# Shaping an antibody interface for UPF0102 protein MED121_21795

The target is UPF0102 protein MED121_21795, from an unclassified Marinomonas: MLKIRTFLRQLTQKKQSFNKGQLAEEAAKVFLLSQKLSMIEQNFICKLGEIDLICLDNGVIVFVEVRYRQDNSRGSAAQSIHLGKQKKVIKAAQYWLLINHKQDTPIRFDAVLFDQVIDNEHLTWLKSAF

The starting binder is an antibody Fv: VH: EVQLVQSGPEVKKPGASIKVSCRASGYTFLIQILTWVRQAPGQGLEWMGWIFPGAGFTNSAQKFQGRVTMTTDTSTSTAYMEVRSLRSDDTAVYYCARDSVSRGQIISAEYWGQGTLVTVSS VL: DIVMTQSPLSLPVTLGQPASISCRSSRGLQDRFGLNYLNWFQQRPGQSPRRLIHNVSNRDSGVPDRFSGSGSRTDFTLKISRVEAEDVGVYYCMQSGLNNRTFGQGTKVEIK

Folding the sequences together gives this model.
Amino acid sequence: MLKIRTFLRQLTQKKQSFNKGQLAEEAAKVFLLSQKLSMIEQNFICKLGEIDLICLDNGVIVFVEVRYRQDNSRGSAAQSIHLGKQKKVIKAAQYWLLINHKQDTPIRFDAVLFDQVIDNEHLTWLKSAF
Amino acid sequence: EVQLVQSGPEVKKPGASIKVSCRASGYTFLIQILTWVRQAPGQGLEWMGWIFPGAGFTNSAQKFQGRVTMTTDTSTSTAYMEVRSLRSDDTAVYYCARDSVSRGQIISAEYWGQGTLVTVSS
Amino acid sequence: DIVMTQSPLSLPVTLGQPASISCRSSRGLQDRFGLNYLNWFQQRPGQSPRRLIHNVSNRDSGVPDRFSGSGSRTDFTLKISRVEAEDVGVYYCMQSGLNNRTFGQGTKVEIK
């Protein structure tokens, strides 16, 4: 009885749970689409790294990093984009361009940052952030 | 099963406001756009705006900017659409509809509520 | 705003015969990776609208295969290969970008 209830509760919680990082990613997608970007791909993962969103902005391929920081006592979400992470995103983007035959297409790297709250007032969009 | 259940019909006088509710079930409310559409008697469909509940993002047709407010209560999975300063030409059936997502793209108005008749008469 | 113009506005049809509805946009809808955000809706008498086709030609689940969509850029068509009595109603096209969404005027399909 108790083991079965625990197992069923875990399955239900897994299906219904939705973390703030996932919400931030979906919010960033909706925001960018409302800014006239289009979606190419979401959550691209390879051995070299991962890219949260891949978009198109007027012929430019835009690789987007989404960050959410709940606690502002440790700095802003902008400060969480460090050189090591940037290098992994760049390598993943180069691989994505290769396998999609887009090496000659203009590109850019943006960030969408939410500090404390996932809403419009706490959103910062950094074009060409790295 | 996705369901959108709207509030019942209302009669209002010009100058009043109306707040139509749309209770959603059967999906993750926070991450799906809800769209509001109206239809005046004998007329076609008119898009009013959309809301993304998880971040409170909204977009409204230019015609309605300044008169329409869209909100949500995420604890009850309910969306609200308020029209202020009602005129007789705001008489319509008001629909909520949920967008869908396919391959990361947002596709408008897959599931529709039953509609709410709002009559504005003096 | 993008204006969507449907033709004809009224379409009397004979049961079992084909029907065709045109939708034209005032501006090209294909301005990204070849995607057109053009949807078709059906509204039967006394009912809420129902999405039939999304992104020009993709039938929604449960939509009979006698409905098909085609077109690109500014010119789009909904076809019903063999009209049935249950197809009576008003059909709307809609362009559905997140910045602006507009419906056509509607095409009323009725049986002769």
């Amino acid at each position: 009885m108790l083991k079965i209830r625990t197992f069923l509760r875990q399955l239900t919680q897994k299906k219904q749970s939705f973390n703030k990082g996932q919400l931030a990613e979906e919010a960033a997608k909706v925001f960018l689409l409302s800014q006239k970007l289009s979606m190419i791909e979401q959550n691209f993962i390879c051995k070299l790294g991962e890219i949260d969103l891949i978009c198109l902005d007027n012929g430019v391929i835009v690789f987007v990093e989404v960050r959410y920081r709940q606690d502002n006592s440790r700095g802003s979400a902008a400060q969480s984009i460090h050189l090591g992470k940037q290098k992994k995103v760049i390598k993943a983007a180069q691989y994505w361009l290769l396998i999609n035959h887009k090496q000659d297409t203009p590109i850019r790297f943006d960030a969408v940052l939410f500090d404390q709250v996932i809403d419009n007032e706490h959103l910062t969009w950094l074009k060409s952030a790295f | 099963e996705v369901q959108l259940v709207q509030s019942g019909p209302e009669v209002k006088k010009p100058g009043a406001s109306i707040k139509v509710s749309c209770r959603a079930s059967g999906y993750t409310f926070l991450i799906q756009i809800l769209t509001w559409v109206r239809q005046a008697p004998g007329q076609g469909l008119e898009w009013m705006g959309w809301i993304f509940p998880g971040a409170g993002f909204t977009n409204s047709a230019q015609k309605f900017q300044g008169r329409v407010t869209m909100t949500t209560d995420t604890s009850t999975s309910t969306a609200y659409m308020e029209v202020r300063s009602l005129r007789s030409d705001d008489t319509a059936v008001y629909y909520c509809a949920r967008d869908s997502v396919s391959r990361g793209q947002i596709i408008s108005a897959e599931y529709w509520g039953q509609g709410t008749l709002v009559t504005v008469s003096s | 705003d993008i204006v969507m113009t449907q033709s004809p506005l009224s379409l009397p049809v004979t049961l079992g015969q084909p029907a065709s509805i045109s939708c034209r946009s005032s501006r090209g809808l294909q301005d990204r990776f070849g995607l057109n955000y053009l949807n078709w809706f059906q509204q039967r008498p006394g009912q809420s609208p129902r999405r039939l086709i999304h992104n020009v030609s993709n039938r929604d689940s449960g939509v009979p295969d006698r409905f098909s969509g085609s077109g690109s850029r500014t010119d789009f068509t909904l076809k019903i290969s063999r009209v049935e009595a249950e197809d009576v109603g008003v059909y709307y096209c809609m362009q559905s970008g997140l910045n602006n969404r507009t419906f056509g005027q509607g095409t009323k399909v009725e049986i002769k």

The site spans a target helix and its neighboring strands and loops. Heavy-chain W50, F52 and F57 gather around target V30 on the helix, while light-chain F33 rests on target I40 and L56 in the strands. Residues are numbered sequentially along each chain, not by an antibody scheme. All structures and outcomes here are a model's predictions, plausible but untested by experiment.

## The light-chain edge and the helix face

The first mutant carries light-chain N99R, replacing a CDR-L3 asparagine that lies against target K36. Engineered into the starting design, the swap is predicted to loosen binding greatly. The arginine hydrogen-bonds to the backbone of target S34 but brings its positive charge close to K36, and repulsion probably outweighs the new bond. The starting design remains the running best.

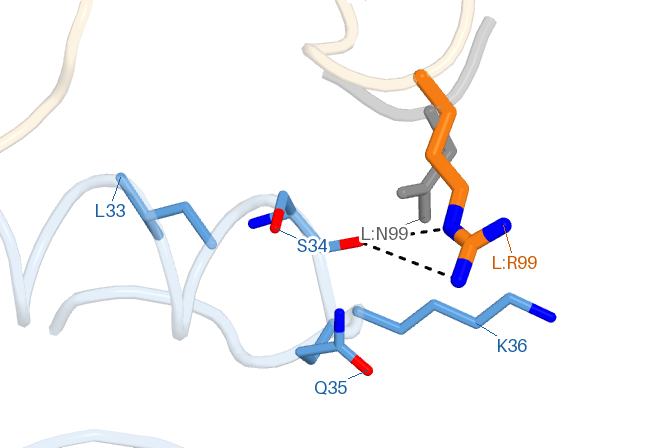
Light-chain N99R, with the old side chain in gray, the new one in orange, and target L33, S34, Q35 and K36 in blue. Dashes in these pictures mark polar contacts in a single prediction; only those that persist from model to model count as bonds in the text.

The next mutant combines heavy-chain G54P and A55L with light-chain N99S. In CDR-H2, the glycine grazes target L23 and I118 and the alanine rests on I118; the asparagine meets target K36. On the matter of these swaps, predicted binding suffers badly. No reliable pose emerges, so contacts cannot explain the loss.

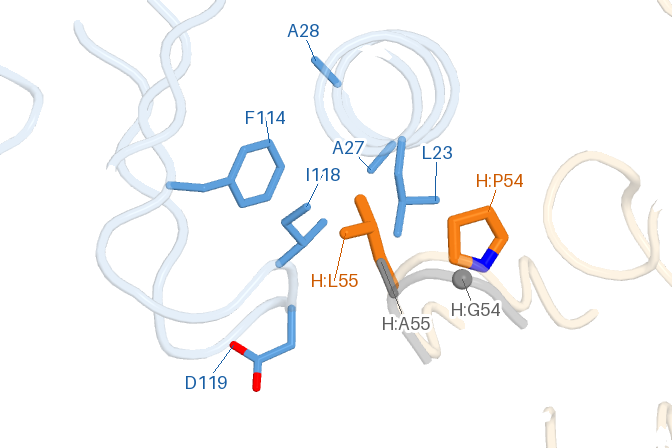
Heavy-chain G54P and A55L, laid onto the earlier pose near target L23, A27 and I118.

Light-chain R32Q changes a CDR-L1 arginine that only brushes target L56. With R32Q in place, modelled binding is stronger than for the running best, and the swap is carried forward. The glutamine hydrogen-bonds to target S38 and to the backbones of K36, L56 and N58, and it sits against L56 and D57. A shorter, neutral side chain that both donates and accepts hydrogen bonds seems well suited to this exposed backbone.

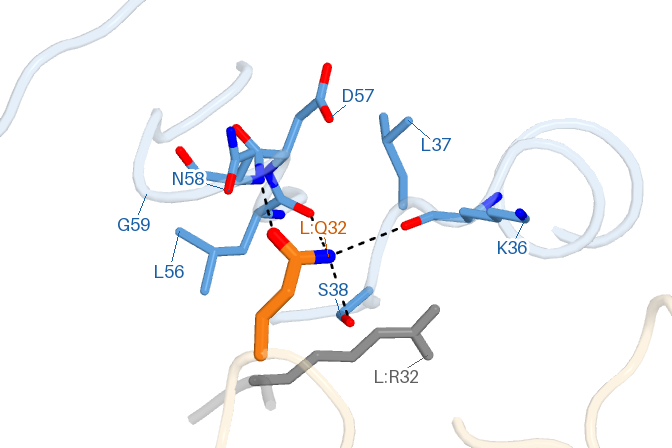
Light-chain R32Q among target K36, S38, L56, D57 and N58.

Heavy-chain I33F and A55V now accompany light-chain L98D. The isoleucine lightly touches target V30, the alanine meets target I118, and the leucine covers target L33 and S34. Engineered into the running best, the three swaps sharply loosen predicted binding. The model cannot place this mutant with confidence. Crowding by the larger heavy-chain residues is possible, but no single swap can be blamed.

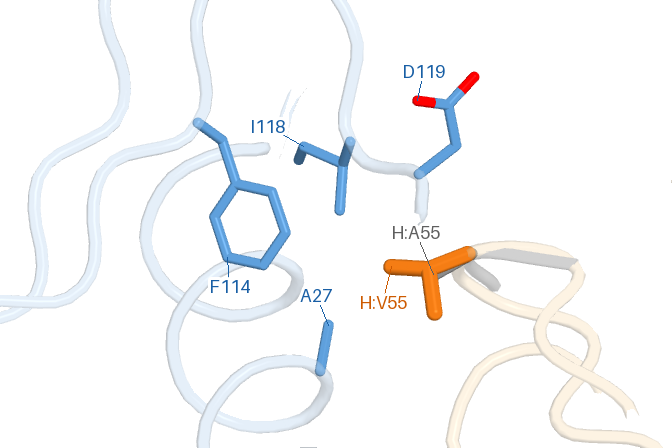
Heavy-chain A55V, superimposed on the earlier pose beside target A27, F114, I118 and D119.

## CDR-H3 and the neighboring light-chain loops

Another mutant joins heavy-chain G104L to light-chain F33V and L98D. The glycine skims target K29, L33 and M39, the phenylalanine lies across target S38, M39, I40 and L56, and the leucine covers target L33 and S34. For this combination, computed binding improves, and all three swaps enter the running best.

Heavy-chain L104 now lies against target M39, I40 and E41, while the smaller light-chain V33 keeps only target S38. Light-chain D98 forms a salt bridge with target K36. Nearby, heavy-chain V101 meets target V30, and heavy-chain S102 and R103 gain backbone hydrogen bonds to target K29. CDR-H3 appears to take over strand surface that the phenylalanine vacates, although the credit belongs to the swaps as a group.

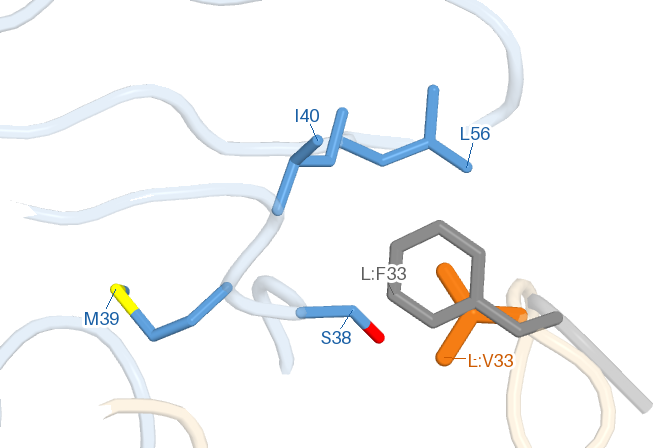
Light-chain F33V beside target S38, M39, I40 and L56.

Light-chain D98N replaces the aspartate paired with target K36 by its neutral counterpart. With D98N in place, predicted binding is about the same as for the running best, which keeps its aspartate. The asparagine makes only glancing contact with target L33 and K36. The salt bridge therefore seems to add little, perhaps because the cost of stripping water from the charges offsets their attraction.

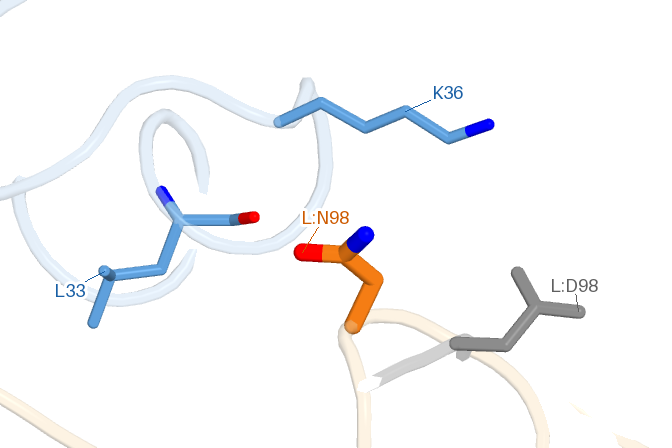
Light-chain D98N near target L33 and K36.

## The loops along the target helix

Heavy-chain T28S, L30I and F52M come together. The threonine has no lasting target contact, the leucine grazes target L23, and the phenylalanine lies on target E26, A27 and V30. As for this trio, modelled binding suffers severely. No dependable pose is found. Losing a flat, rigid ring from the helix face is a plausible cause, but that swap is not isolated.

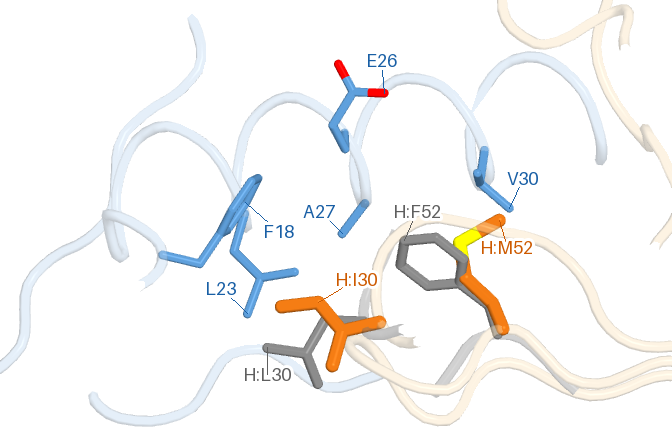
Heavy-chain F52M and L30I, overlaid on the earlier pose with target L23, E26, A27 and V30.

Heavy-chain G54L and V101S are combined with light-chain D31N. The glycine brushes target L23 and I118, the valine rests on target V30, and the aspartate just reaches target S38. Engineered into the running best, these swaps are expected to loosen binding greatly. The leucine settles against target L23 and I118, the serine hydrogen-bonds to target K29, and the asparagine stays peripheral. However, heavy-chain F57 loses target F114 while regaining V30, and heavy-chain R103 loses its backbone bond to target K29. The added contacts may come at the expense of better ones.

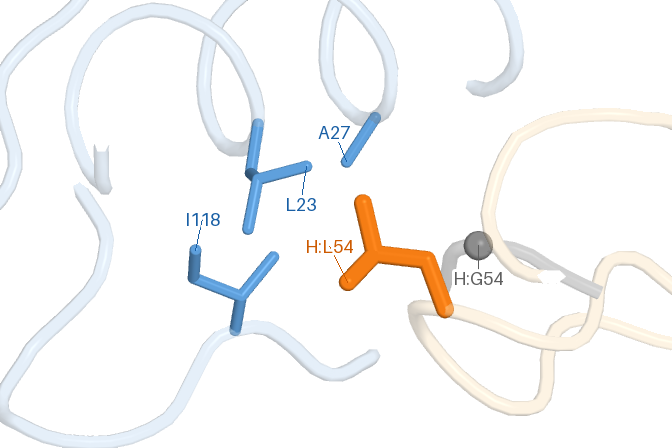
Heavy-chain G54L beside target L23, A27 and I118.

The following mutant carries heavy-chain W50M and R103H with light-chain N99Y. The tryptophan covers target V30. The arginine forms a salt bridge with target E41 and backbone hydrogen bonds with K29 and Q42, while the asparagine bonds to the backbone of target S34. With these swaps in place, predicted binding is weaker than for the running best. The methionine finds no stable contact, the histidine keeps only a hydrogen bond to target Q42, and the tyrosine touches target S34 without bonding. Each position gives something up, so the loss may be shared.

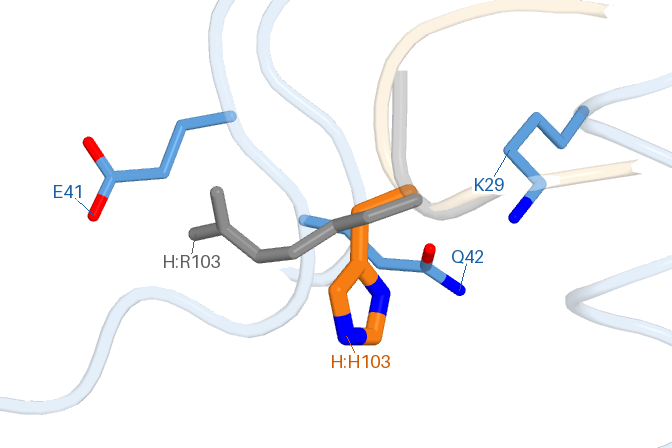
Heavy-chain R103H with target K29, E41 and Q42.

Heavy-chain L30E and I31V arrive with light-chain D31E. The leucine skims target L23, the isoleucine leans on target E26, and the aspartate grazes target S38. Built into the running best, the set loosens computed binding by a wide margin. The heavy-chain contacts persist and the light-chain glutamate gains a hydrogen bond to target S38, so the contacts do not explain the result.

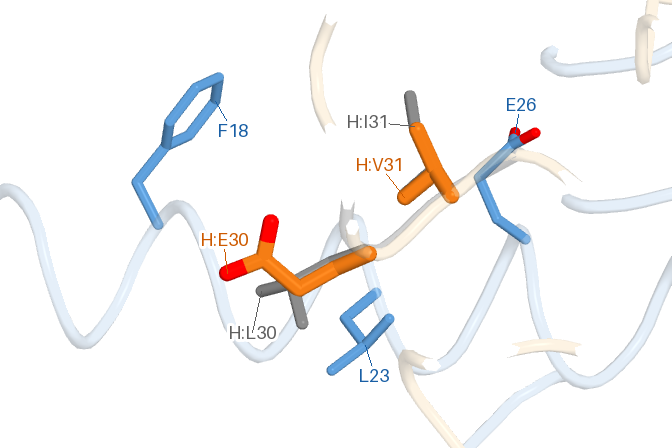
Heavy-chain I31V and L30E near target F18, L23 and E26.

## The strands and loops flanking the helix

Heavy-chain R103L alone replaces the arginine that links target K29, E41 and Q42. On the matter of R103L, predicted binding suffers greatly. The leucine merely rests against target Q42, the salt bridge and hydrogen bonds disappear, and the pose shifts. Arginine's reach and polar contacts probably help hold CDR-H3 in position, which would also fit the loss in the histidine mutant.

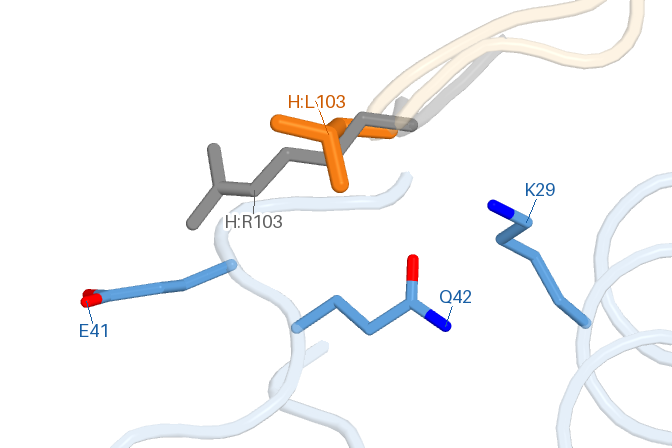
Heavy-chain R103L beside target K29, E41 and Q42.

Heavy-chain R103E and L104G are joined by light-chain Q32E. The arginine pairs with target E41, the leucine covers target M39 through E41, and the glutamine bonds to the backbones of target K36, L56 and N58. With these swaps in place, modelled binding is far weaker than for the running best. Heavy-chain E103 holds no steady contact, and heavy-chain G104 scarcely reaches the target. Light-chain E32 bonds to the backbones of target N58 and G59 but no longer to K36 or L56. Repulsion from target E41, lost packing and the missing amide donor could all contribute.

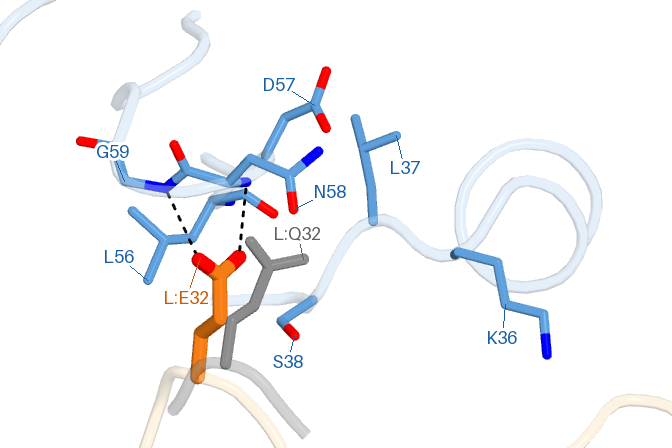
Light-chain Q32E among target K36, L56, N58 and G59.

Heavy-chain L30I, G54Y and A55N alter a leucine that grazes target L23, a glycine that brushes target L23 and I118, and an alanine seated on target I118. Engineered into the running best, they are predicted to loosen binding drastically. No trustworthy pose results. As with the earlier mutants at heavy-chain positions 54 and 55, this CDR-H2 turn may need small residues.

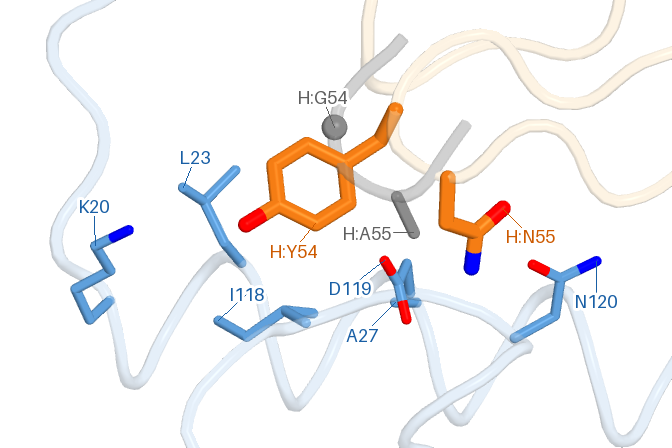
Heavy-chain A55N and G54Y, laid onto the earlier pose near target L23, A27, I118 and D119.

Heavy-chain L104G and light-chain Q32E recur, now with light-chain N99D. The leucine covers target M39 through E41, the glutamine bonds to the backbones of target K36, L56 and N58, and the asparagine to that of target S34. For this set, expected binding suffers heavily. The glycine gives up the strand packing, the glutamate again bonds to target N58 and G59, and the aspartate loses the bond to target S34. Heavy-chain S102 and R103 also lose their backbone bonds to target K29, suggesting that the arginine cannot secure CDR-H3 by itself.

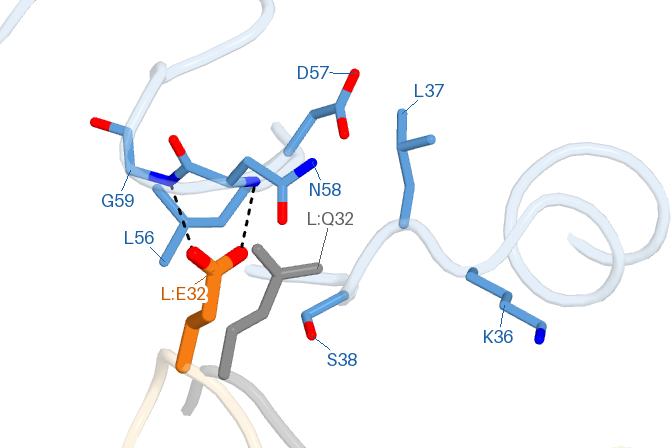
Light-chain Q32E with target K36, S38, L56, N58 and G59.

## The interface as a whole

The best design overall carries heavy-chain G104L and light-chain R32Q, F33V and L98D. Its interface is modelled with confidence, and it is predicted to bind far better than the starting design.

Its sequence is: VH: EVQLVQSGPEVKKPGASIKVSCRASGYTFLIQILTWVRQAPGQGLEWMGWIFPGAGFTNSAQKFQGRVTMTTDTSTSTAYMEVRSLRSDDTAVYYCARDSVSRLQIISAEYWGQGTLVTVSS VL: DIVMTQSPLSLPVTLGQPASISCRSSRGLQDQVGLNYLNWFQQRPGQSPRRLIHNVSNRDSGVPDRFSGSGSRTDFTLKISRVEAEDVGVYYCMQSGDNNRTFGQGTKVEIK

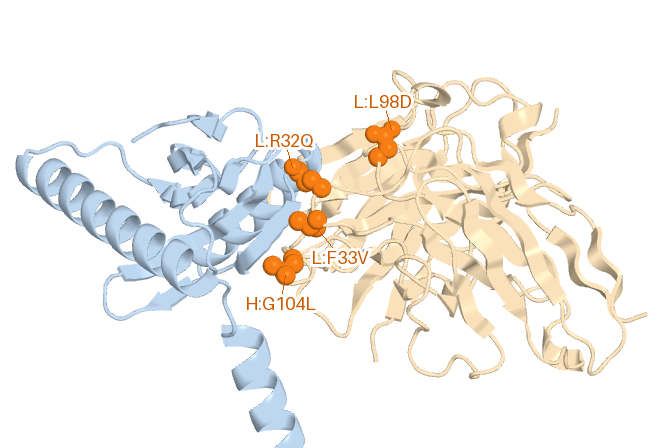
The whole final complex, with the target in pale blue, the binder in pale orange, and side chains that differ from the start as orange spheres.

On the target helix, the predictions favor aromatic residues at heavy-chain 50, 52 and 57, with glycine and alanine at heavy-chain 54 and 55 near target I118. Along the strands, they favor leucine at heavy-chain 104 together with valine at light-chain 33. These preferences rest on contacts and combined swaps.

Single swaps give firmer guidance. The predictions favor glutamine at light-chain 32, bonding to target backbone, and arginine at heavy-chain 103, reaching target E41 and Q42. They prefer asparagine to arginine at light-chain 99 and accept either aspartate or asparagine at light-chain 98.

The models argue against positive charge at light-chain 99 beside target K36, and against losing the heavy-chain R103 contacts. More tentatively, they disfavor bulk in the CDR-H2 turn, and glutamate at light-chain 32 combined with glycine at heavy-chain 104.